The starting design is a 69-residue minibinder against a YhcH/YjgK/YiaL family protein from Paenibacillus.

Target sequence: MIRDALQNFKQYTGFHPRLEQAAQFIANENWKTLEPGKYEIDGDNIFAIVQHYETKPREQGFWEAHERYMDIQFVAEGEENFGYAPIGQAVVTRPYDSDSDYAIFDATGDFFLLKEGHFILAAPQDVHMPGMAIHTPQPVKKIVIKVKV

Starting design: GKIMTNEELIEEAKRIVEENEDELDEEEGEEALKRLKNIIKKAAKYYSDSSIITELYDMYDAFEEALAQ

Co-folded model of the target and the binder:
Amino acid sequence: MIRDALQNFKQYTGFHPRLEQAAQFIANENWKTLEPGKYEIDGDNIFAIVQHYETKPREQGFWEAHERYMDIQFVAEGEENFGYAPIGQAVVTRPYDSDSDYAIFDATGDFFLLKEGHFILAAPQDVHMPGMAIHTPQPVKKIVIKVKV
Amino acid sequence: GKIMTNEELIEEAKRIVEENEDELDEEEGEEALKRLKNIIKKAAKYYSDSSIITELYDMYDAFEEALAQ
Repeated sequence: MIRDALQNFKQYTGFHPRLEQAAQFIANENWKTLEPGKYEIDGDNIFAIVQHYETKPREQGFWEAHERYMDIQFVAEGEENFGYAPIGQAVVTRPYDSDSDYAIFDATGDFFLLKEGHFILAAPQDVHMPGMAIHTPQPVKKIVIKVKV
Repeated sequence: GKIMTNEELIEEAKRIVEENEDELDEEEGEEALKRLKNIIKKAAKYYSDSSIITELYDMYDAFEEALAQ
């Protein structure tokens, strides 16, 4: 998992060819005004999901991982706690389903603040629990860029 | 296309379960499961909220178990 300032994202584009187009989308900043929905950047290879939701108590969270896509997660508004665990330290509770690109886990992990001006890159080996409240449920405008591995 | 809200996805899944609770043949039960899986696929494609994905899977699993009884 990578956690850094959005302004530093371009330093990581050497990890996969498709990250360059993701960096261009982030630098464009038009995502700040997008309504909730899906936005294609390069068909199914790269797309953005814009979400508005309230953060939830940790006990309502789920540990997840994906096999076909990396996630680049950042907030346009608000903040959340983002859980992380290495997949080798997690126990599968719902096997990978290729229709959703999801597997669900039990894990003990660490939680990191995800706030405006920062991103998290979660690769397939990064089990994560997004959308957790810091104290009480608060609104978040979330951007997720899915980048095909 | 209009993107369904989380509430609309959950309500559609509930409607499928309710419409198919009773006395289904095997083909009707399989079609209902396929419809539920398509809702899960939509949710995963348009949203990254794992709580809705898990709720939809819980409904799918409960419905599949009921069909096997």

The binder sits against the target's strands and loops mainly through helix 2, helix 3 and the loop between them. Helix 2 runs from the target's Asp97 and Asp99 toward its Lys38 and Gln51, while helix 3 meets the target's Phe62, Arg94 and Tyr102.

All structures and binding changes here are computed, not measured in a laboratory. Each trial edits the best design so far, called the template, and is compared with it.

## Trial 1

The edits are isoleucine in place of Lys37, valine in place of Ala44, glutamine in place of Lys45 and leucine in place of Tyr57. Lys37 pairs with target Asp97 and Asp99, Ala44 touches target Ser100 and Tyr102, Lys45 lies near target Lys38, and Tyr57 hydrogen-bonds to target Asp97 and Ser100.

Predicted affinity is reduced, and the starting design remains the template. No reliable pose emerges. Losing polar partners for target Asp97 may matter, but no edit can be singled out.

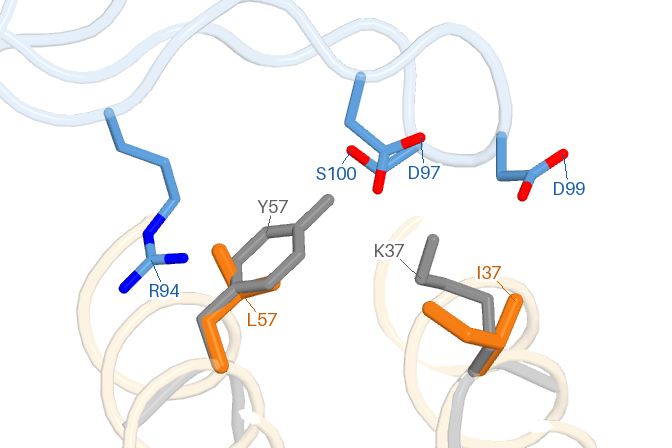
Leucine in place of Tyr57 and isoleucine in place of Lys37, overlaid on the earlier pose, with old side chains gray, new ones orange, and target Arg94, Asp97, Asp99 and Ser100 blue. Here and below, any dashes link polar atoms that lie close in one sampled model; some don't hold up in repeat predictions, and the text doesn't count them.

## Trial 2

This trial puts glutamine in place of Ile3, serine in place of Lys41, aspartate in place of Ser48 and arginine in place of Tyr60. The first three old residues touch target Gly37, Asp99 and Val144 respectively; Tyr60 has no lasting contact.

The set seems favorable to predicted binding and is carried forward. Arg60 forms salt bridges with target Asp97 and Asp99, which binder Lys37 gives up. Asp48 bonds with target Tyr102 and Lys146, though it approaches two acidic residues. Either new charge could contribute.

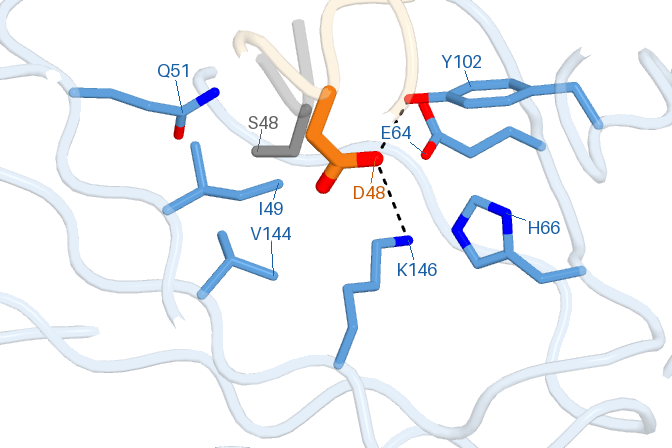
Aspartate in place of Ser48, near target Glu64, Tyr102 and Lys146.

## Trial 3

Helix 3 takes tryptophan in place of Tyr57, which lies against target Arg94, Asp97 and Ser100.

The variant is predicted to be far better able to bind, and becomes the template. Trp57 hydrogen-bonds to target Asp97 and Ser100 and extends its packing to target Tyr102 and Ile104. The larger indole probably fills this site more fully while still offering a hydrogen-bond donor.

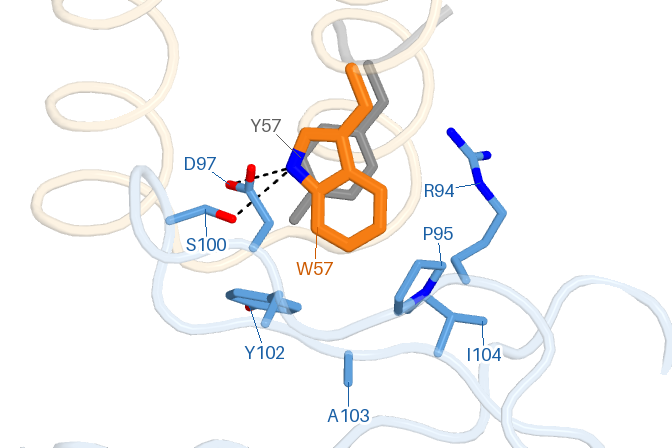
Tryptophan in place of Tyr57, among target Arg94, Asp97, Tyr102 and Ile104.

## Trial 4

The edit is alanine in place of Gln3, a loop residue with no persistent target contact.

The computed change in binding is essentially none, so Gln3 stays. Alanine finds no partner either, suggesting that this position contributes little.

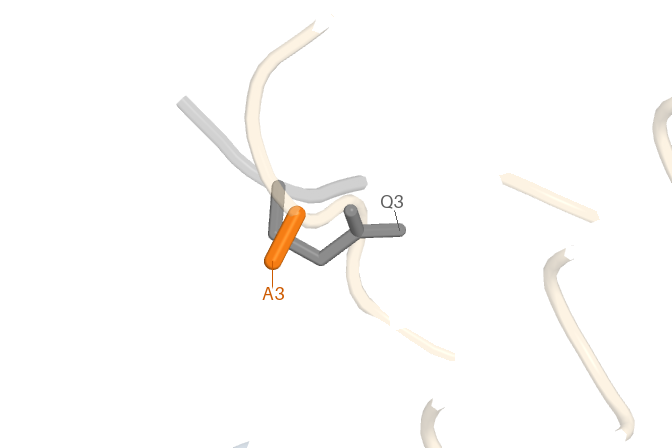
Alanine in place of Gln3, with no target residue near enough to draw.

## Trial 5

Next comes tyrosine in place of Ile53, which rests on target Ser100 and Tyr102 from helix 3.

This variant is expected to bind far less tightly than the template and is dropped. Tyrosine touches the same residues, but binder Thr54 leaves target Ile104 as contacts appear elsewhere. The bulky ring may disturb how the helix sits.

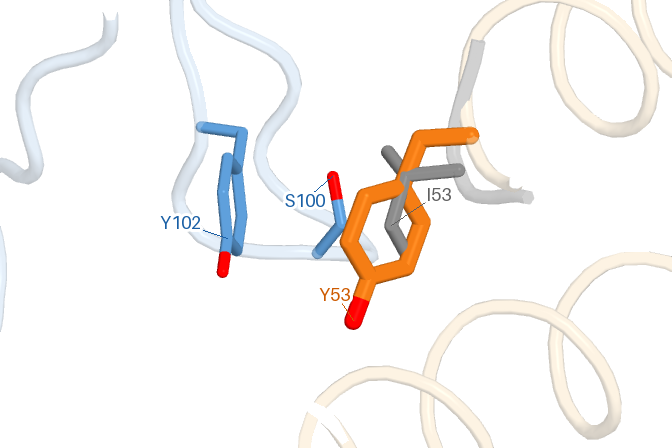
Tyrosine in place of Ile53, beside target Ser100 and Tyr102.

## Trial 6

The connecting loop takes glycine in place of Asp48, which bonds with target Tyr102 and Lys146 but lies near target Glu64 and Asp71.

Predicted affinity improves, and Gly48 joins the template. The backbone hydrogen bond to target Tyr102 survives. Relief from like-charge repulsion probably outweighs the lost salt bridge, and glycine may also ease the turn.

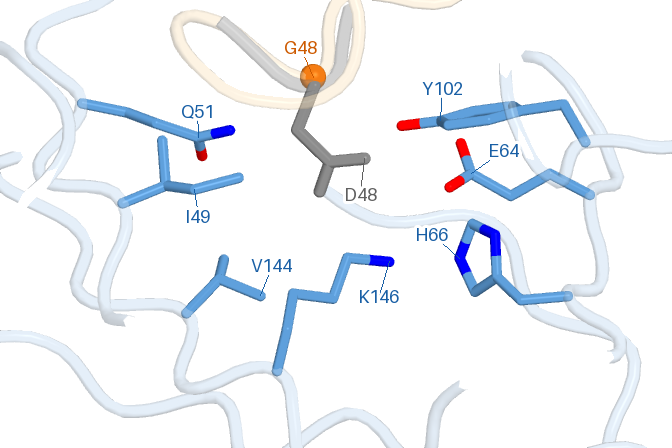
Glycine in place of Asp48, near target Glu64, Tyr102 and Lys146.

## Trial 7

The edits are aspartate in place of Tyr46, tyrosine in place of Gly48, alanine in place of Ile53 and lysine in place of Arg60. Tyr46 touches target Lys38, Gly48 and Ile53 meet target Tyr102, and Arg60 pairs with target Asp97 and Asp99.

Together they appear strongly unfavorable to modelled binding and are discarded. The variant cannot be placed with confidence, so its contacts offer no explanation.

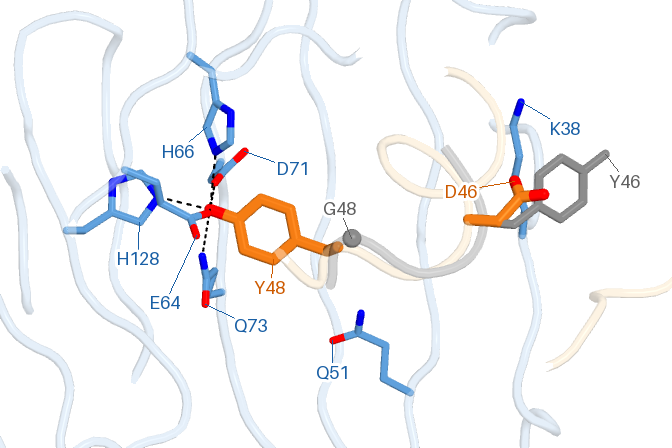
Tyrosine in place of Gly48 and aspartate in place of Tyr46, with target Lys38, Gln51 and Glu64.

## Trial 8

This trial puts proline in place of Ile40, asparagine in place of Lys45, tyrosine in place of Ser50 and glutamine in place of Ser51. Ile40 touches target Asp99 and Ser100, and Lys45 target Phe47. Both serines touch target Phe62, with Ser50 also hydrogen-bonding to target Glu64.

The variant is predicted to be much less able to bind, and the template stands. Tyr50 reaches target Phe62 and Ile104, but the other edited positions largely disengage, and binder Tyr47 and Gly48 lose their backbone bonds to the target. Proline may distort helix 2, though its effect is not isolated.

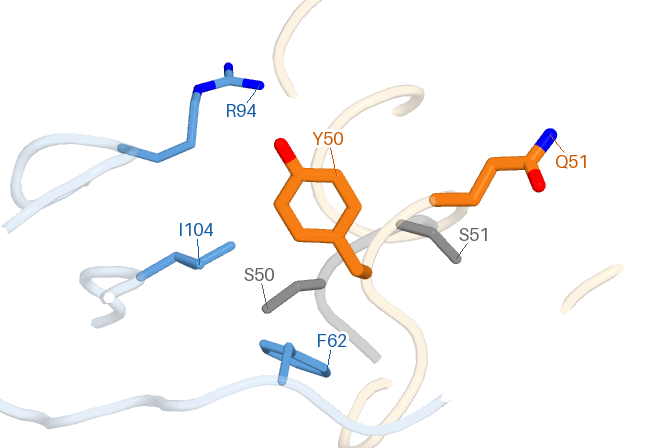
Tyrosine in place of Ser50 and glutamine in place of Ser51, with the old binder overlaid on the new pose, near target Phe62, Arg94 and Ile104.

## Trial 9

Helix 2 takes asparagine in place of Tyr47, which makes a backbone hydrogen bond to target Gln51.

The computed change in binding is a large decrease, so Tyr47 stays. No dependable pose results. Asparagine has the same backbone, so that bond alone does not explain the loss.

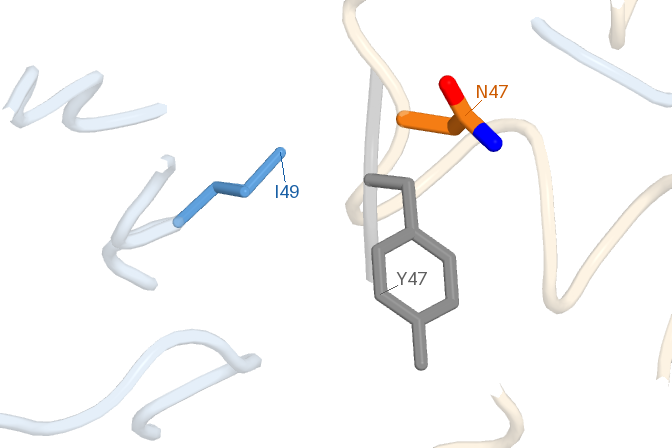
Asparagine in place of Tyr47, overlaid on the earlier pose, beside target Ile49.

## Trial 10

The edit is lysine in place of Ser41, which only grazes target Asp99 from helix 2.

This variant is expected to bind about as well as the template, which is kept. Lysine leans on target Asp99 without forming a salt bridge, perhaps explaining why its charge adds little.

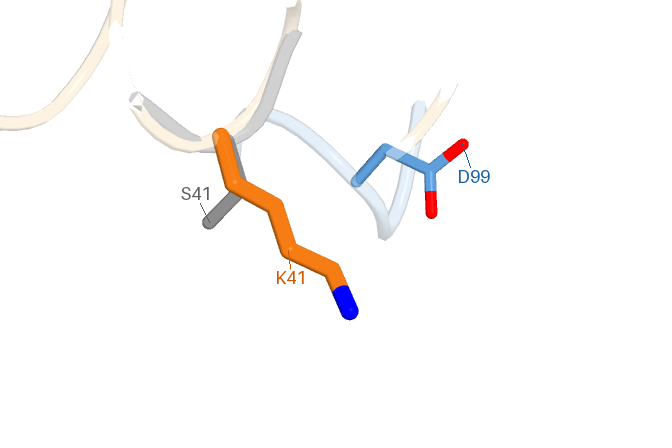
Lysine in place of Ser41, beside target Asp99.

## Trial 11

Here the binder takes glutamine in place of both Tyr46 and Tyr47, leucine in place of Ile53 and tyrosine in place of Arg60. The old residues meet target Lys38, Gln51, Tyr102 and the Asp97–Asp99 pair respectively.

Predicted affinity is greatly reduced, and the edits are dropped. The binder sits differently: neither glutamine holds a contact, Leu53 brushes target Thr93, and Tyr60 lies on target Phe62. Changing several anchors together probably undoes the original fit.

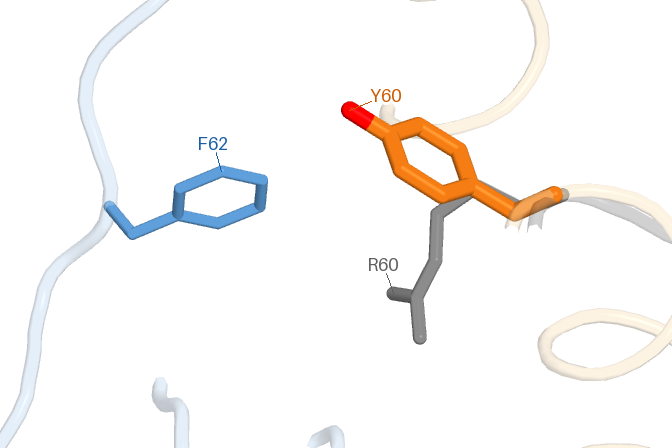
Tyrosine in place of Arg60, with the old binder overlaid on the new pose, beside target Phe62.

## Trial 12

The edit is arginine in place of Trp57, which nestles against target Arg94, Asp97, Tyr102 and Ile104.

It seems highly unfavorable to predicted binding and is not kept. Arginine gains a salt bridge to target Asp97 and hydrogen bonds to the backbone of target Pro95 and Tyr102. These apparently cannot replace the indole's broad packing.

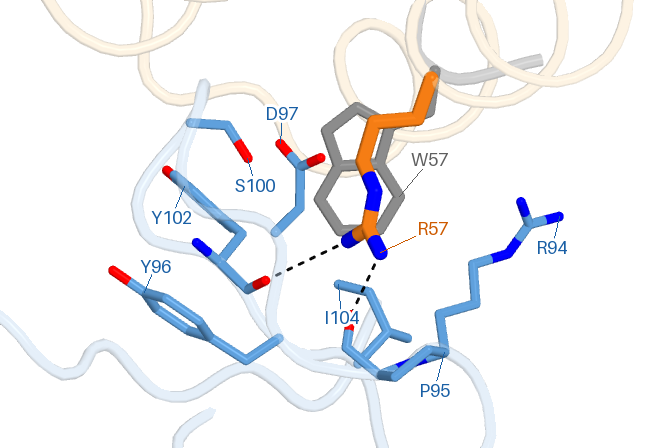
Arginine in place of Trp57, among target Arg94, Pro95, Asp97 and Tyr102.

## Trial 13

This trial puts tyrosine in place of Trp57, which both packs and hydrogen-bonds around target Asp97.

The variant is predicted to be far less able to bind, so Trp57 remains. No trustworthy pose emerges, although earlier designs with tyrosine had one. The direction agrees with trial 3, suggesting again that the larger ring fits better.

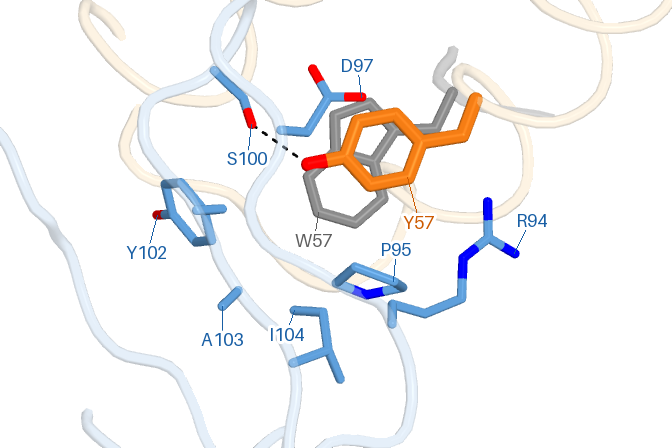
Tyrosine in place of Trp57, among target Arg94, Asp97, Ser100 and Tyr102.

## Trial 14

Next comes phenylalanine in place of Trp57, whose contacts include hydrogen bonds to target Asp97 and Ser100.

The variant is expected to bind much less tightly than the template and is set aside. Phe57 touches target Asp97, Ser100 and Tyr102, but makes no hydrogen bonds and misses target Arg94 and Ile104. Aromatic character alone appears insufficient.

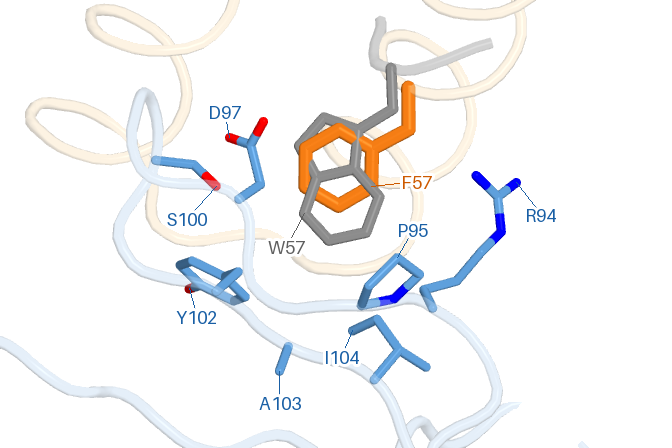
Phenylalanine in place of Trp57, among target Asp97, Ser100, Tyr102 and Ile104.

## Trial 15

The edits are glutamate in place of Ser41, arginine in place of both Lys45 and Tyr46, and leucine in place of Asp49. Ser41 and Asp49 skim target Asp99 and Tyr102 respectively, while Lys45 and Tyr46 rest on target Phe47 and Lys38.

The computed change in binding is a decrease, and the template stands. The pose shifts, and binder Gly48 and Ile53 lose hold of target Tyr102. Arg45 lies near target Lys38, so repulsion may be one contributor.

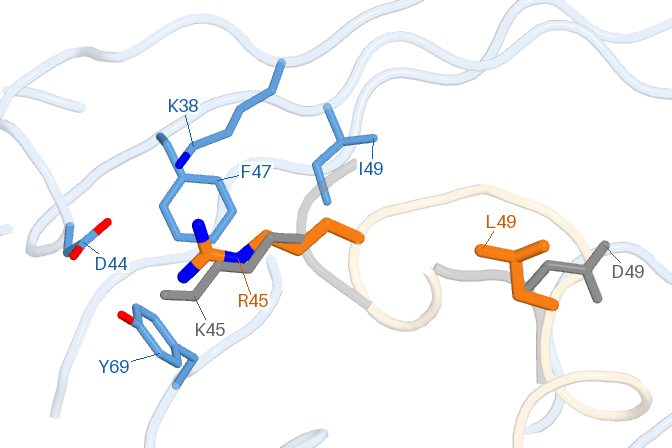
Arginine in place of Lys45 and leucine in place of Asp49, with target Lys38, Asp44 and Phe47.

## Trial 16

Helix 3 takes valine in place of Ile53, which lies against target Tyr102.

Predicted affinity is reduced, so Ile53 stays. Valine keeps the contact but, being one carbon smaller, probably fills the space less well. Together with trial 5, this suggests a narrow size preference.

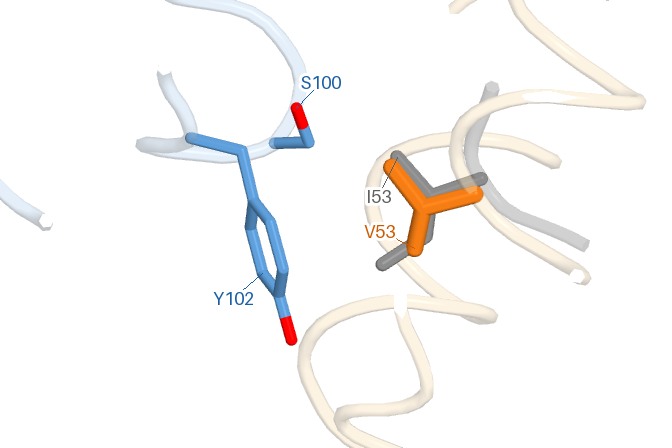
Valine in place of Ile53, beside target Ser100 and Tyr102.

## Trial 17

The edit is arginine in place of Asp58, the salt-bridge partner of target Arg94.

It appears very unfavorable to modelled binding and is discarded. Arg58 finds no stable contact, probably because reversing the charge turns attraction into repulsion.

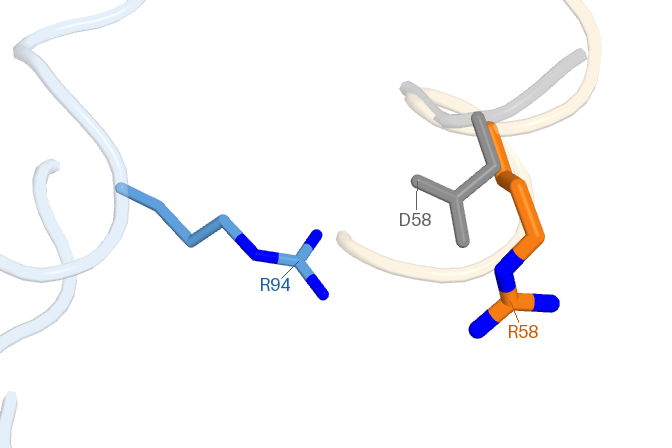
Arginine in place of Asp58, near target Arg94.

## Trial 18

This trial puts histidine in place of Arg60, which bridges target Asp97 and Asp99.

The variant is predicted to be far less able to bind, and Arg60 stays. His60 holds no contact, and binder Ile40 loses its packing, although binder Lys37 regains a bridge to target Asp97. Histidine is probably too short and too rarely charged to serve here.

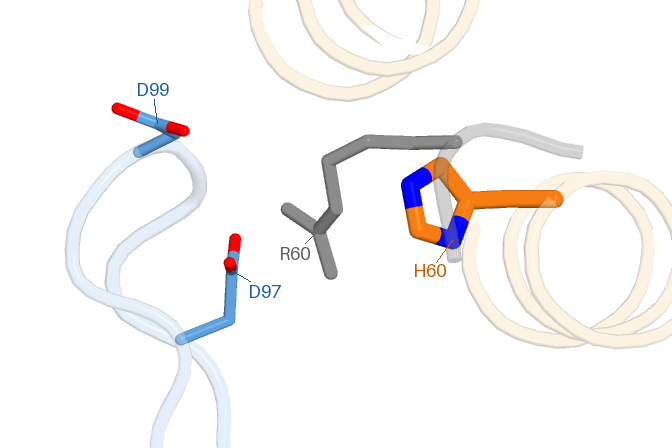
Histidine in place of Arg60, near target Asp97 and Asp99.

## What this target wants

The best design is the template from trial 6, predicted to bind far better than the start. It differs by carrying Gln3, Ser41, Gly48, Trp57 and Arg60.

Final design: GKQMTNEELIEEAKRIVEENEDELDEEEGEEALKRLKNIISKAAKYYGDSSIITELWDMRDAFEEALAQ

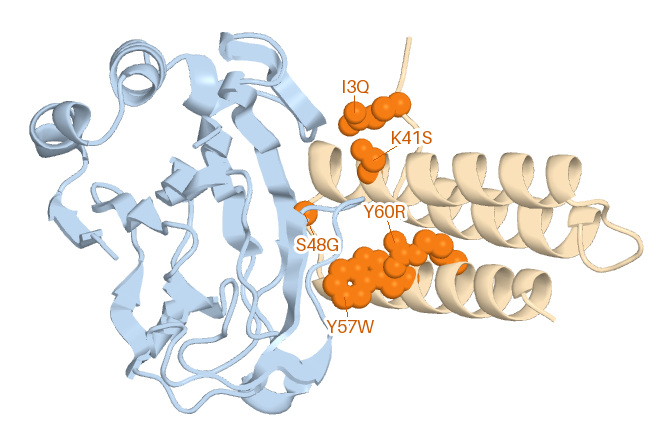
The whole final complex, with the target pale blue, the binder pale orange and side chains that differ from the start as orange spheres.

The predictions favor an interface carried largely by helix 3. Position 57 wants tryptophan, which combines broad packing with hydrogen bonds. Beside it, charges should complement the target's: aspartate at 58 for target Arg94, and arginine at 60 for target Asp97 and Asp99. Position 53 prefers a hydrophobic side chain of isoleucine's size against target Tyr102.

Where helix 2 enters the loop, the predictions favor keeping Tyr47 and using glycine at 48, both making backbone hydrogen bonds to the target. Binder positions 3 and 41 tolerate the single edits tried. The things to avoid are smaller rings or arginine at 57, tyrosine or valine at 53, positive charge at 58, histidine at 60 and asparagine at 47.